The starting design was a nanobody (VHH) modelled against glutamyl-tRNA amidotransferase from Magnetococcaceae, possibly one domain of that protein.

Target: MEMQSRLGEEMKKAMREKDTARLSTLRMLKAAFLNEEKSGKGELTEADGLRIVRSLIKQRVDAAKMMRDGGREESAVKEEAEIEILNDFLPPPMHADEMTALVDQAISATGAQSIKQMGAVMGWLKKNGDERADFGQLSAQVKARLN

Starting nanobody: QVQLVESGGGLVQAGDSLRLSCAASGRTSSRANMGWFRQALGKEREFVAVISGSGSHTYYTDSVKGRFTISRDNAKNTVYLQMNSLKPEDTAVYYCARLLAFSYPGVSDPSEYDYWGQGTQVTVSS

This is the structural model for those sequences.
Amino acid sequence: MEMQSRLGEEMKKAMREKDTARLSTLRMLKAAFLNEEKSGKGELTEADGLRIVRSLIKQRVDAAKMMRDGGREESAVKEEAEIEILNDFLPPPMHADEMTALVDQAISATGAQSIKQMGAVMGWLKKNGDERADFGQLSAQVKARLN
Amino acid sequence: QVQLVESGGGLVQAGDSLRLSCAASGRTSSRANMGWFRQALGKEREFVAVISGSGSHTYYTDSVKGRFTISRDNAKNTVYLQMNSLKPEDTAVYYCARLLAFSYPGVSDPSEYDYWGQGTQVTVSS
């Protein structure tokens, strides 16, 4: 997985710069990839890596919000710093117009006319789509268009 | 807590350029994702551009692609919006804002940004 190679490079850079907080966060991400590989049936795909990164970010977003609501700013800053490091492994989200265009393209390319063909549309998106789009968001839009 | 201060707005002619700055201070990471929004009189605030914390990823609304460039200098904790070939339609108050999670939720939704600047006026006369 290309993301694991990039993670290794970023960890080496953090060690050279003596950035211990960044290195700690990157080691946590590496551990999450290793745990997923041990429980899976093969090497992680790029989609698997993005899903793992997104999950770790969501956990920290929720924690940081709770900390700030409770007046725990220093703890929130630590969580937010970890989010920023993890964000570097994600592409920017798609604009709504781009998402609609991608879904239209997938439906046109597959010839889908009903929800019965959703598997073909999602298969096309997996192969030809844009990494900026989360598959949950894509799935919801496809269902709305074909239903 | 987190303060964002925009600068660089003003009155210009169509076709001119402006460079907006957004300085972040307070209890925040210097690598926060940062976006620009704009609000014309009587309209809803709309997304313009976003840059990831490292500067490695950028995204623009369609109407500004090729004319506007978002950039950052993390040593100065500052984000910039270079606006070229300005049009009267670009007239608005421009706001910078912090986006905590880059991939979740959508970058164009102002409700996903947790801290906002006070704005700087850009006026483009014909």
């Amino acid at each position: 997985m290309e993301m694991q190679s990039r993670l290794g490079e970023e960890m080496k850079k953090a060690m050279r710069e003596k950035d211990t907080a960044r290195l700690s966060t990157l080691r946590m991400l590496k551990a999450a990839f290793l745990n997923e590989e041990k429980s899976g049936k093969g090497e992680l795909t790029e989609a698997d890596g993005l899903r793992i990164v997104r999950s770790l970010i969501k956990q920290r977003v929720d924690a940081a919000k709770m900390m700030r609501d409770g007046g725990r700013e220093e703890s929130a800053v630590k969580e937010e710093a970890e989010i920023e490091i993890l964000n570097d492994f994600l592409p920017p989200p798609m604009h709504a117009d781009e998402m609609t265009a991608l879904v239209d393209q997938a439906i046109s390319a597959t010839g889908a006319q009903s929800i019965k063909q959703m598997g073909a549309v999602m298969g096309w998106l997996k192969k030809n789509g844009d990494e900026r789009a989360d598959f949950g968001q894509l799935s919801a839009q496809v269902k709305a268009r074909l239903n | 807590q987190v303060q964002l201060v925009e600068s660089g707005g003003g009155l210009v002619q169509a076709g001119d350029s402006l460079r907006l700055s957004c300085a972040a201070s307070g209890r925040t990471s210097s690598r926060a994702n940062m976006g620009w929004f704009r609000q014309a009189l009587g309209k809803e605030r709309e997304f313009v551009a976003v840059i990831s914390g490292s500067g490695s990823h950028t995204y623009y609304t369609d109407s500004v692609k090729g004319r506007f460039t978002i950039s950052r200098d993390n040593a100065k904790n500052t984000v910039y919006l270079q606006m070229n070939s300005l049009k009267p339609e670009d007239t608005a108050v421009y706001y910078c804002a912090r986006l905590l999670a880059f991939s979740y939720p959508g970058v164009s939704d102002p409700s996903e940004y947790d801290y906002w600047g006070q704005g700087t006026q850009v006026t483009v006369s014909s």

The nanobody lay along an acidic helix and the proline-rich loop after it. With each chain numbered sequentially, its R27, R31 and R98 formed salt bridges with target E74, D88 and E80. In CDR3, the backbones of L100 and F102 hydrogen-bonded to target N87, while F102 and V107 rested on target P93. CDR2's H57 and Y59 covered target P92. All structures were predicted, and every outcome came from comparing computed interfaces, not from measurement.

## Mutant 1

A32N, Y59R, A101S and S103R together were predicted to bind far worse. Y59 had rested on target P92, whereas the other three only grazed the target. Losing that aromatic contact may have mattered, but the mutant had no reliable pose to inspect.

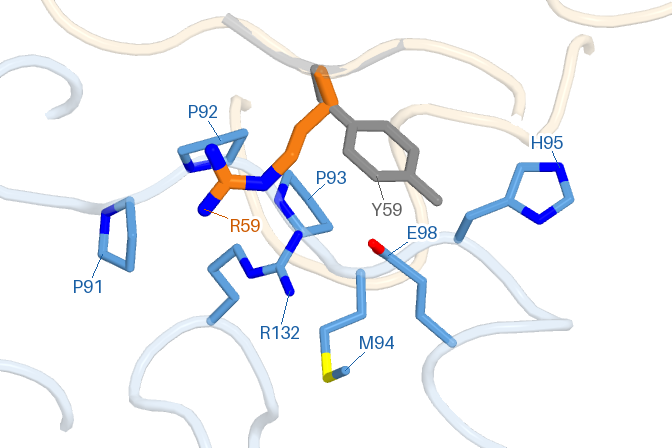
Y59R near target P92 and P93, overlaid on the earlier pose, with the old side chain gray, the new orange and target residues blue. Only one of the repeated predictions is pictured each time, with dashes for its possible hydrogen bonds; the text counts only contacts that most of the models share.

## Mutant 2

With R31N and V107T, computed binding fell steeply and the pose became uncertain. Asparagine could not preserve the salt bridge to target D88, although it removed a charge clash with target R22. Threonine's hydroxyl probably suited target P93 less than valine's methyl group had.

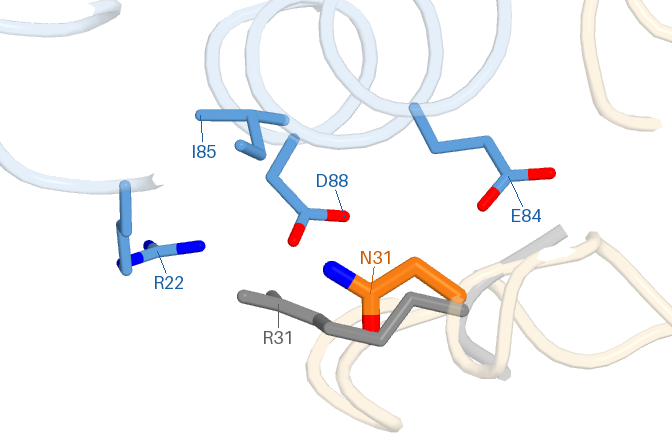
R31N beside target R22, E84 and D88.

## Mutant 3

S30H and S108Y were predicted to bind better, and this mutant became the current lead. Neither serine had held a steady contact. Y108 now lay against target M94 and H95 and hydrogen-bonded to the M94 backbone, while H30 only brushed target E84. Tyrosine, a broad ring with a polar tip, seemed the likelier contributor, although binder S29 and R31 also gained contacts on the helix.

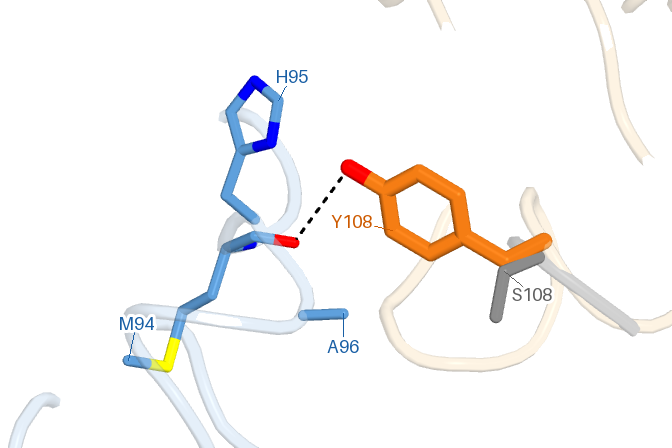
S108Y beside target M94, H95 and A96.

## Mutant 4

Y108V with Y115L was expected to reduce affinity greatly. Y108 had engaged target M94 and H95, and Y115 had leaned on target R68. The smaller aliphatic replacements lacked both ring and hydroxyl, which may explain why no dependable pose emerged.

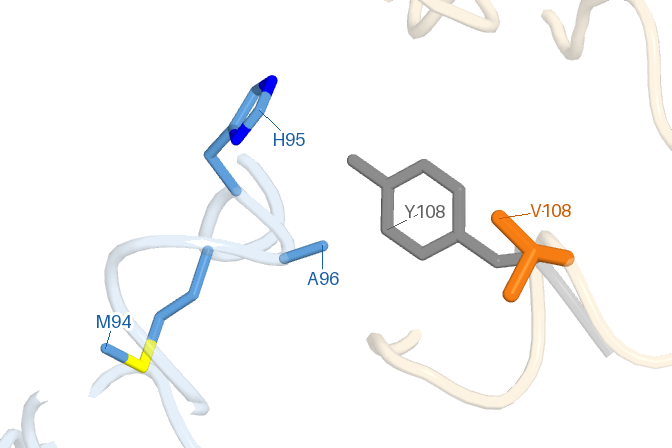
Y108V near target M94, H95 and A96.

## Mutant 5

A101T and Y108K were predicted to be very harmful, leaving the placement unresolved. Flexible lysine was probably a poor substitute for a ring against target M94 and H95. Threonine also added bulk where alanine had skimmed target I57 and N87.

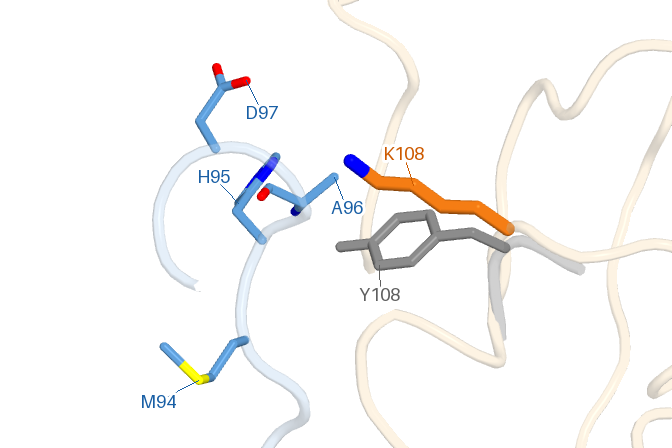
Y108K overlaid on the earlier pose, near target M94, H95 and D97.

## Mutant 6

F102W plus Y104H sent computed binding sharply down, with no settled pose. F102 had contacted target N87 and P93, and Y104 had spread across target P93, M94, H95 and M99. Tryptophan may have been too bulky, or histidine too small and polar for that largely hydrophobic patch.

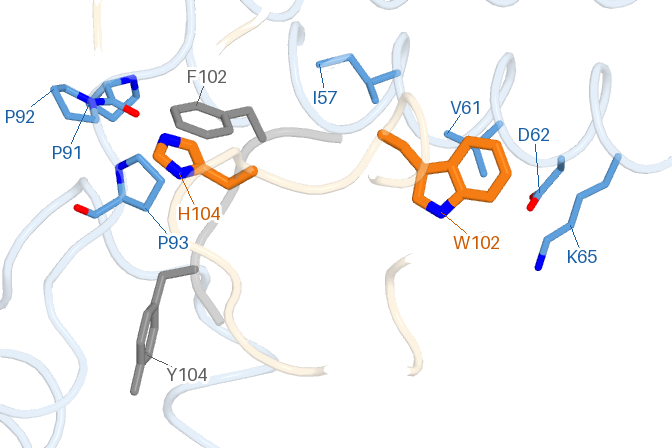
Y104H and F102W overlaid on the earlier pose, with target I57, V61 and P93.

## Mutant 7

The mutant carrying N33M and Y108H was predicted to bind much worse and could not be placed reliably. N33 had only grazed target N87. Histidine retained a ring but was perhaps too short to reproduce tyrosine's hydrogen bond to the target M94 backbone.

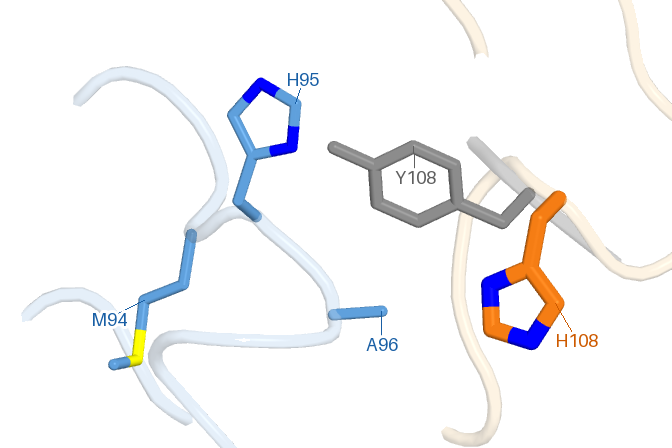
Y108H overlaid on the earlier pose, near target M94, H95 and A96.

## Mutant 8

R27E, A32D, S54W and Y108W were expected to reduce affinity severely. The pose was uncertain, but repulsion was plausible: R27E reversed a charge paired with target E74, and A32D added an acid near target E84. Y108W also removed the hydrogen-bonding hydroxyl, while S54 had no steady contact to lose.

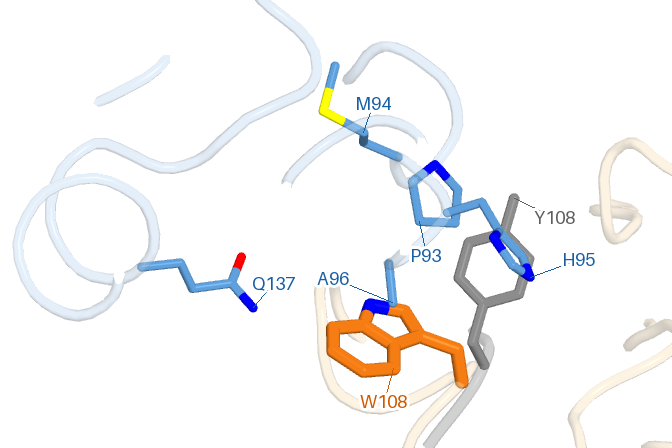
Y108W among target P93, M94, H95 and Q137.

## Mutant 9

After A32Y and P105I, computed binding dropped far below that of the current lead. The A32 backbone had hydrogen-bonded to target E84, and P105 had rested on target Q137. Crowding by tyrosine or loss of proline's rigidity might explain the lack of a clear pose.

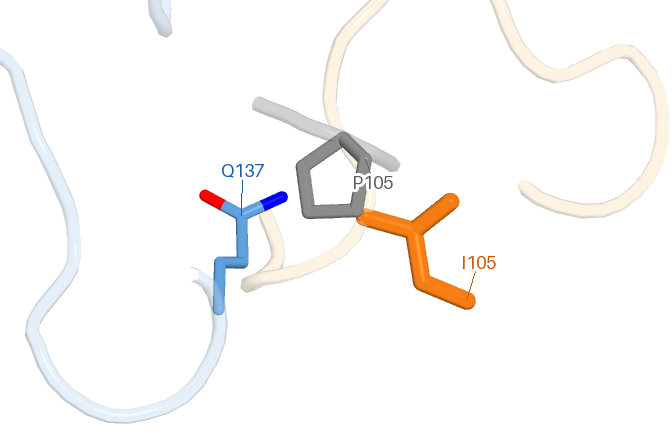
P105I beside target Q137.

## Mutant 10

A32G, Y59R, L100I and Y104P were predicted to be very harmful and gave no trustworthy pose. Two aromatic rings were removed from around target P93. The backbones at binder positions 32, 100 and 104 had also bonded to target E84, N87 and Q137, and the new residues may have changed their geometry.

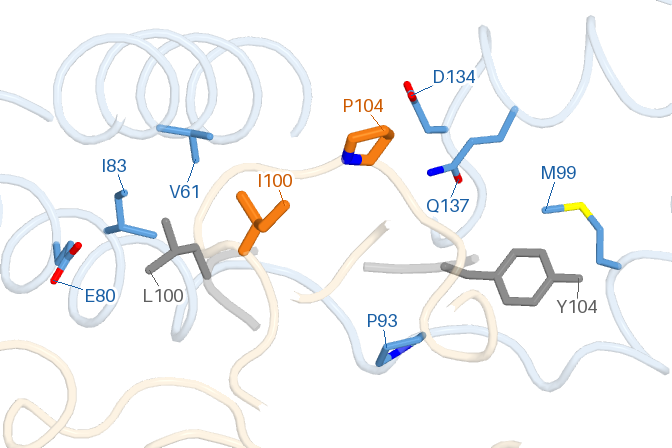
Y104P and L100I overlaid on the earlier pose, with target E80, P93, M99 and Q137.

## Mutant 11

S29E and N33A were predicted to be helpful, and both were carried forward. E29 gave up serine's hydrogen bond to target E84 but extended its packing from target E80 to V77 and A81. A33 made no steady contact. Elsewhere, Y108 gained packing and a hydrogen bond with target A96, and R31 escaped repulsion from target R22. The contacts explained the gain only partly, since E29 sat near the like-charged target E84 and two CDR1 backbone bonds to that residue vanished.

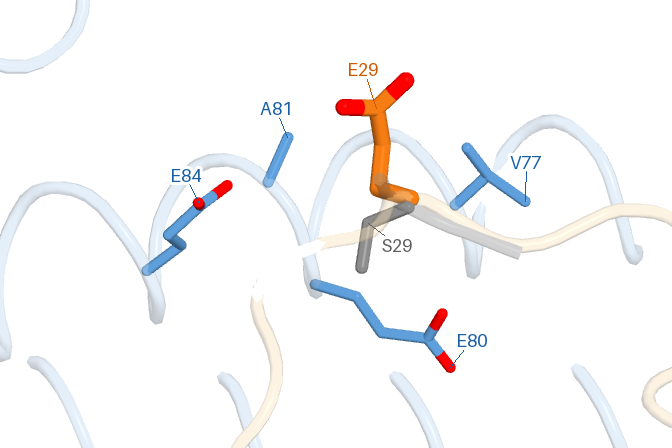
S29E beside target V77, E80, A81 and E84.

## Mutant 12

With H57Y, Y59D, L100E and S103P, the nanobody was predicted to bind far worse, in no definite orientation. H57 and Y59 had covered target P92, P93 and H95, and L100 had touched target E80 and I83. The new acids probably spoiled this packing, with E100 also facing repulsion from target E80.

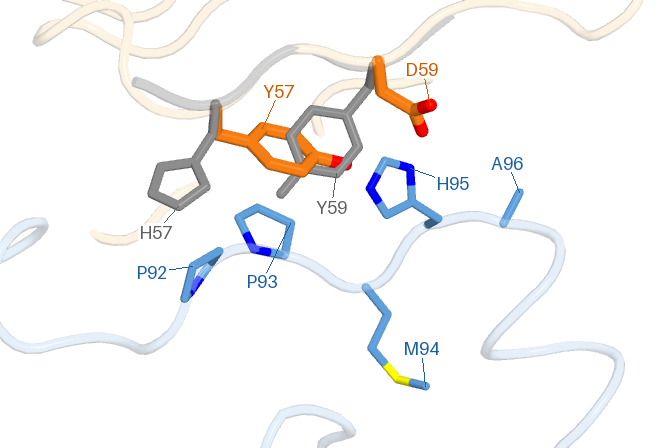
Y59D and H57Y overlaid on the earlier pose, near target P92, P93 and H95.

## Mutant 13

Y104W and Y108I were expected to reduce affinity markedly, and the pose was left in doubt. Isoleucine could not replace tyrosine's hydrogen bonds to the target backbone at M94 and A96. Tryptophan may have fitted poorly against target P93, M94 and M99.

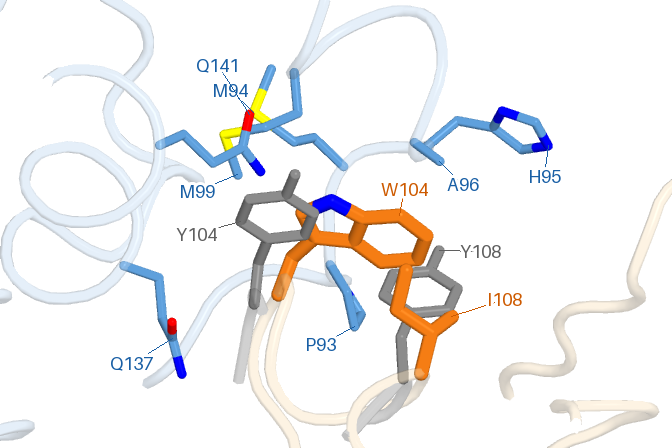
Y104W and Y108I near target P93, M94, A96 and M99.

## Mutant 14

R31G, L100F, S103Y and P105E lowered computed binding drastically. R31 had lain against target E84, L100 against target E80 and I83, and P105 against target Q137, while S103 had brushed target P93. With so much changed and no credible pose, the cause remained open.

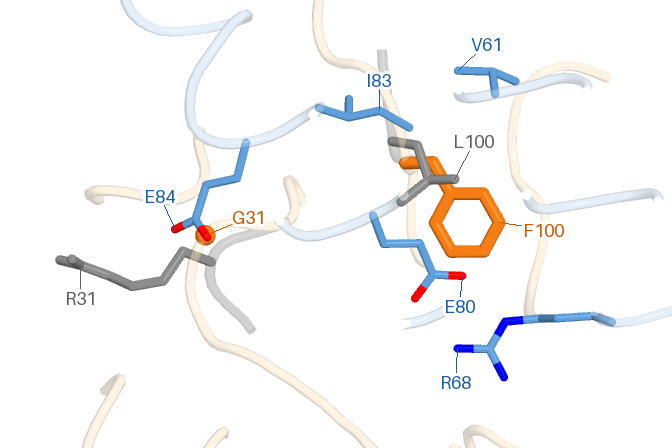
L100F and R31G overlaid on the earlier pose, near target E80, I83 and E84.

## Mutant 15

P105N with Y108L was predicted to be very harmful, and no firm pose resulted. Leucine lacked a hydroxyl for the backbone of target M94 and A96, and asparagine may have loosened CDR3 where proline had met target Q137.

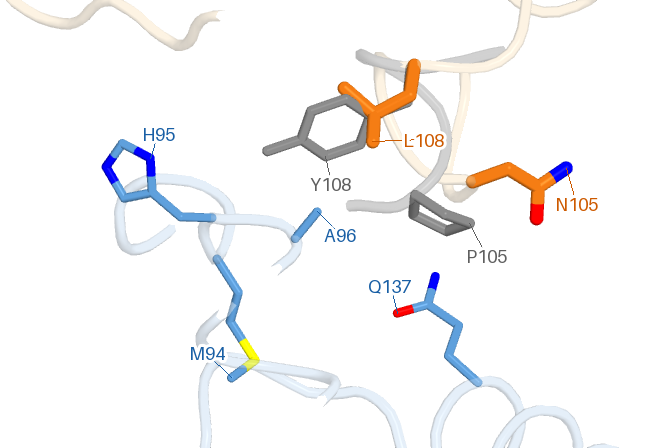
P105N and Y108L overlaid on the earlier pose, near target M94, A96 and Q137.

## Mutant 16

E29L and F102M were predicted to bind much worse, with the orientation undetermined. Leucine might have suited target V77 and A81, so the old contacts offered little explanation there. Flexible methionine perhaps covered target P93 less well than phenylalanine's flat ring.

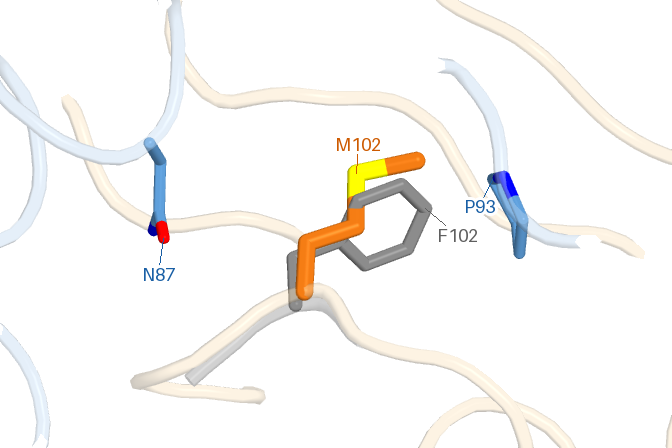
F102M beside target N87 and P93.

## Mutant 17

H30S, A32Q, M34I and S103D raised computed binding, and all four were kept. Where S103 had only skimmed target P93, D103 formed a salt bridge with target R54 and lay against target L90. The restored S30 packed against target A81 and E84, Q32 grazed target E80, and I34 had no steady contact. Y104 gained packing with target Q137, while E29 lost it with target A81. The new charge pair was a plausible cause, though it was never tested alone.

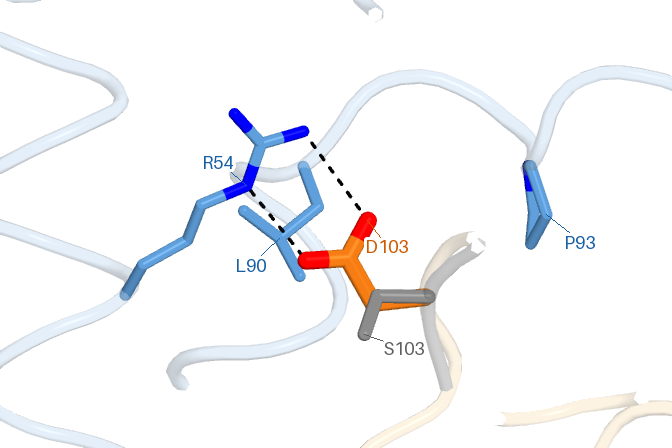
S103D beside target R54, L90 and P93.

## What the target favored

Mutant 17 was the best design overall, with a confidently modelled interface, and was predicted to bind far better than the start. It carried S29E, A32Q, N33A, M34I, S103D and S108Y.

Final nanobody: QVQLVESGGGLVQAGDSLRLSCAASGRTESRQAIGWFRQALGKEREFVAVISGSGSHTYYTDSVKGRFTISRDNAKNTVYLQMNSLKPEDTAVYYCARLLAFDYPGVYDPSEYDYWGQGTQVTVSS

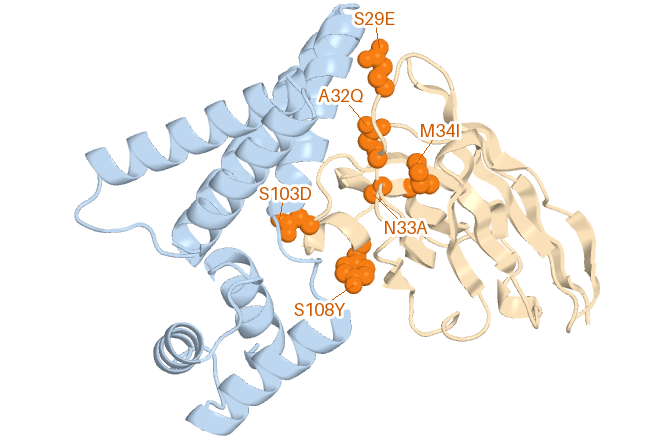
The final complex, with the target pale blue, the binder pale orange and side chains that differ from the start as orange spheres.

Along the acidic helix, the predictions favored arginines at binder positions 27 and 98, the first paired with target E73 and E74 and the second with target E80. They favored leucine at 100 against target V61 and I83, with the backbones of binder residues 100 and 102 bonded to target N87. An acid at 103 suited target R54.

Around the target loop, they favored rings: binder H57, Y59, F102 and Y104 over the prolines and methionines, supported by P105 and V107, and Y108 offering its hydroxyl to the backbone of target M94 and A96.

The predictions disfavored mutants that replaced these aromatics, even with other aromatics, removed P105, or put acids at binder positions 27, 32 or 100. Because every mutant combined edits, each preference at a single position remained an inference.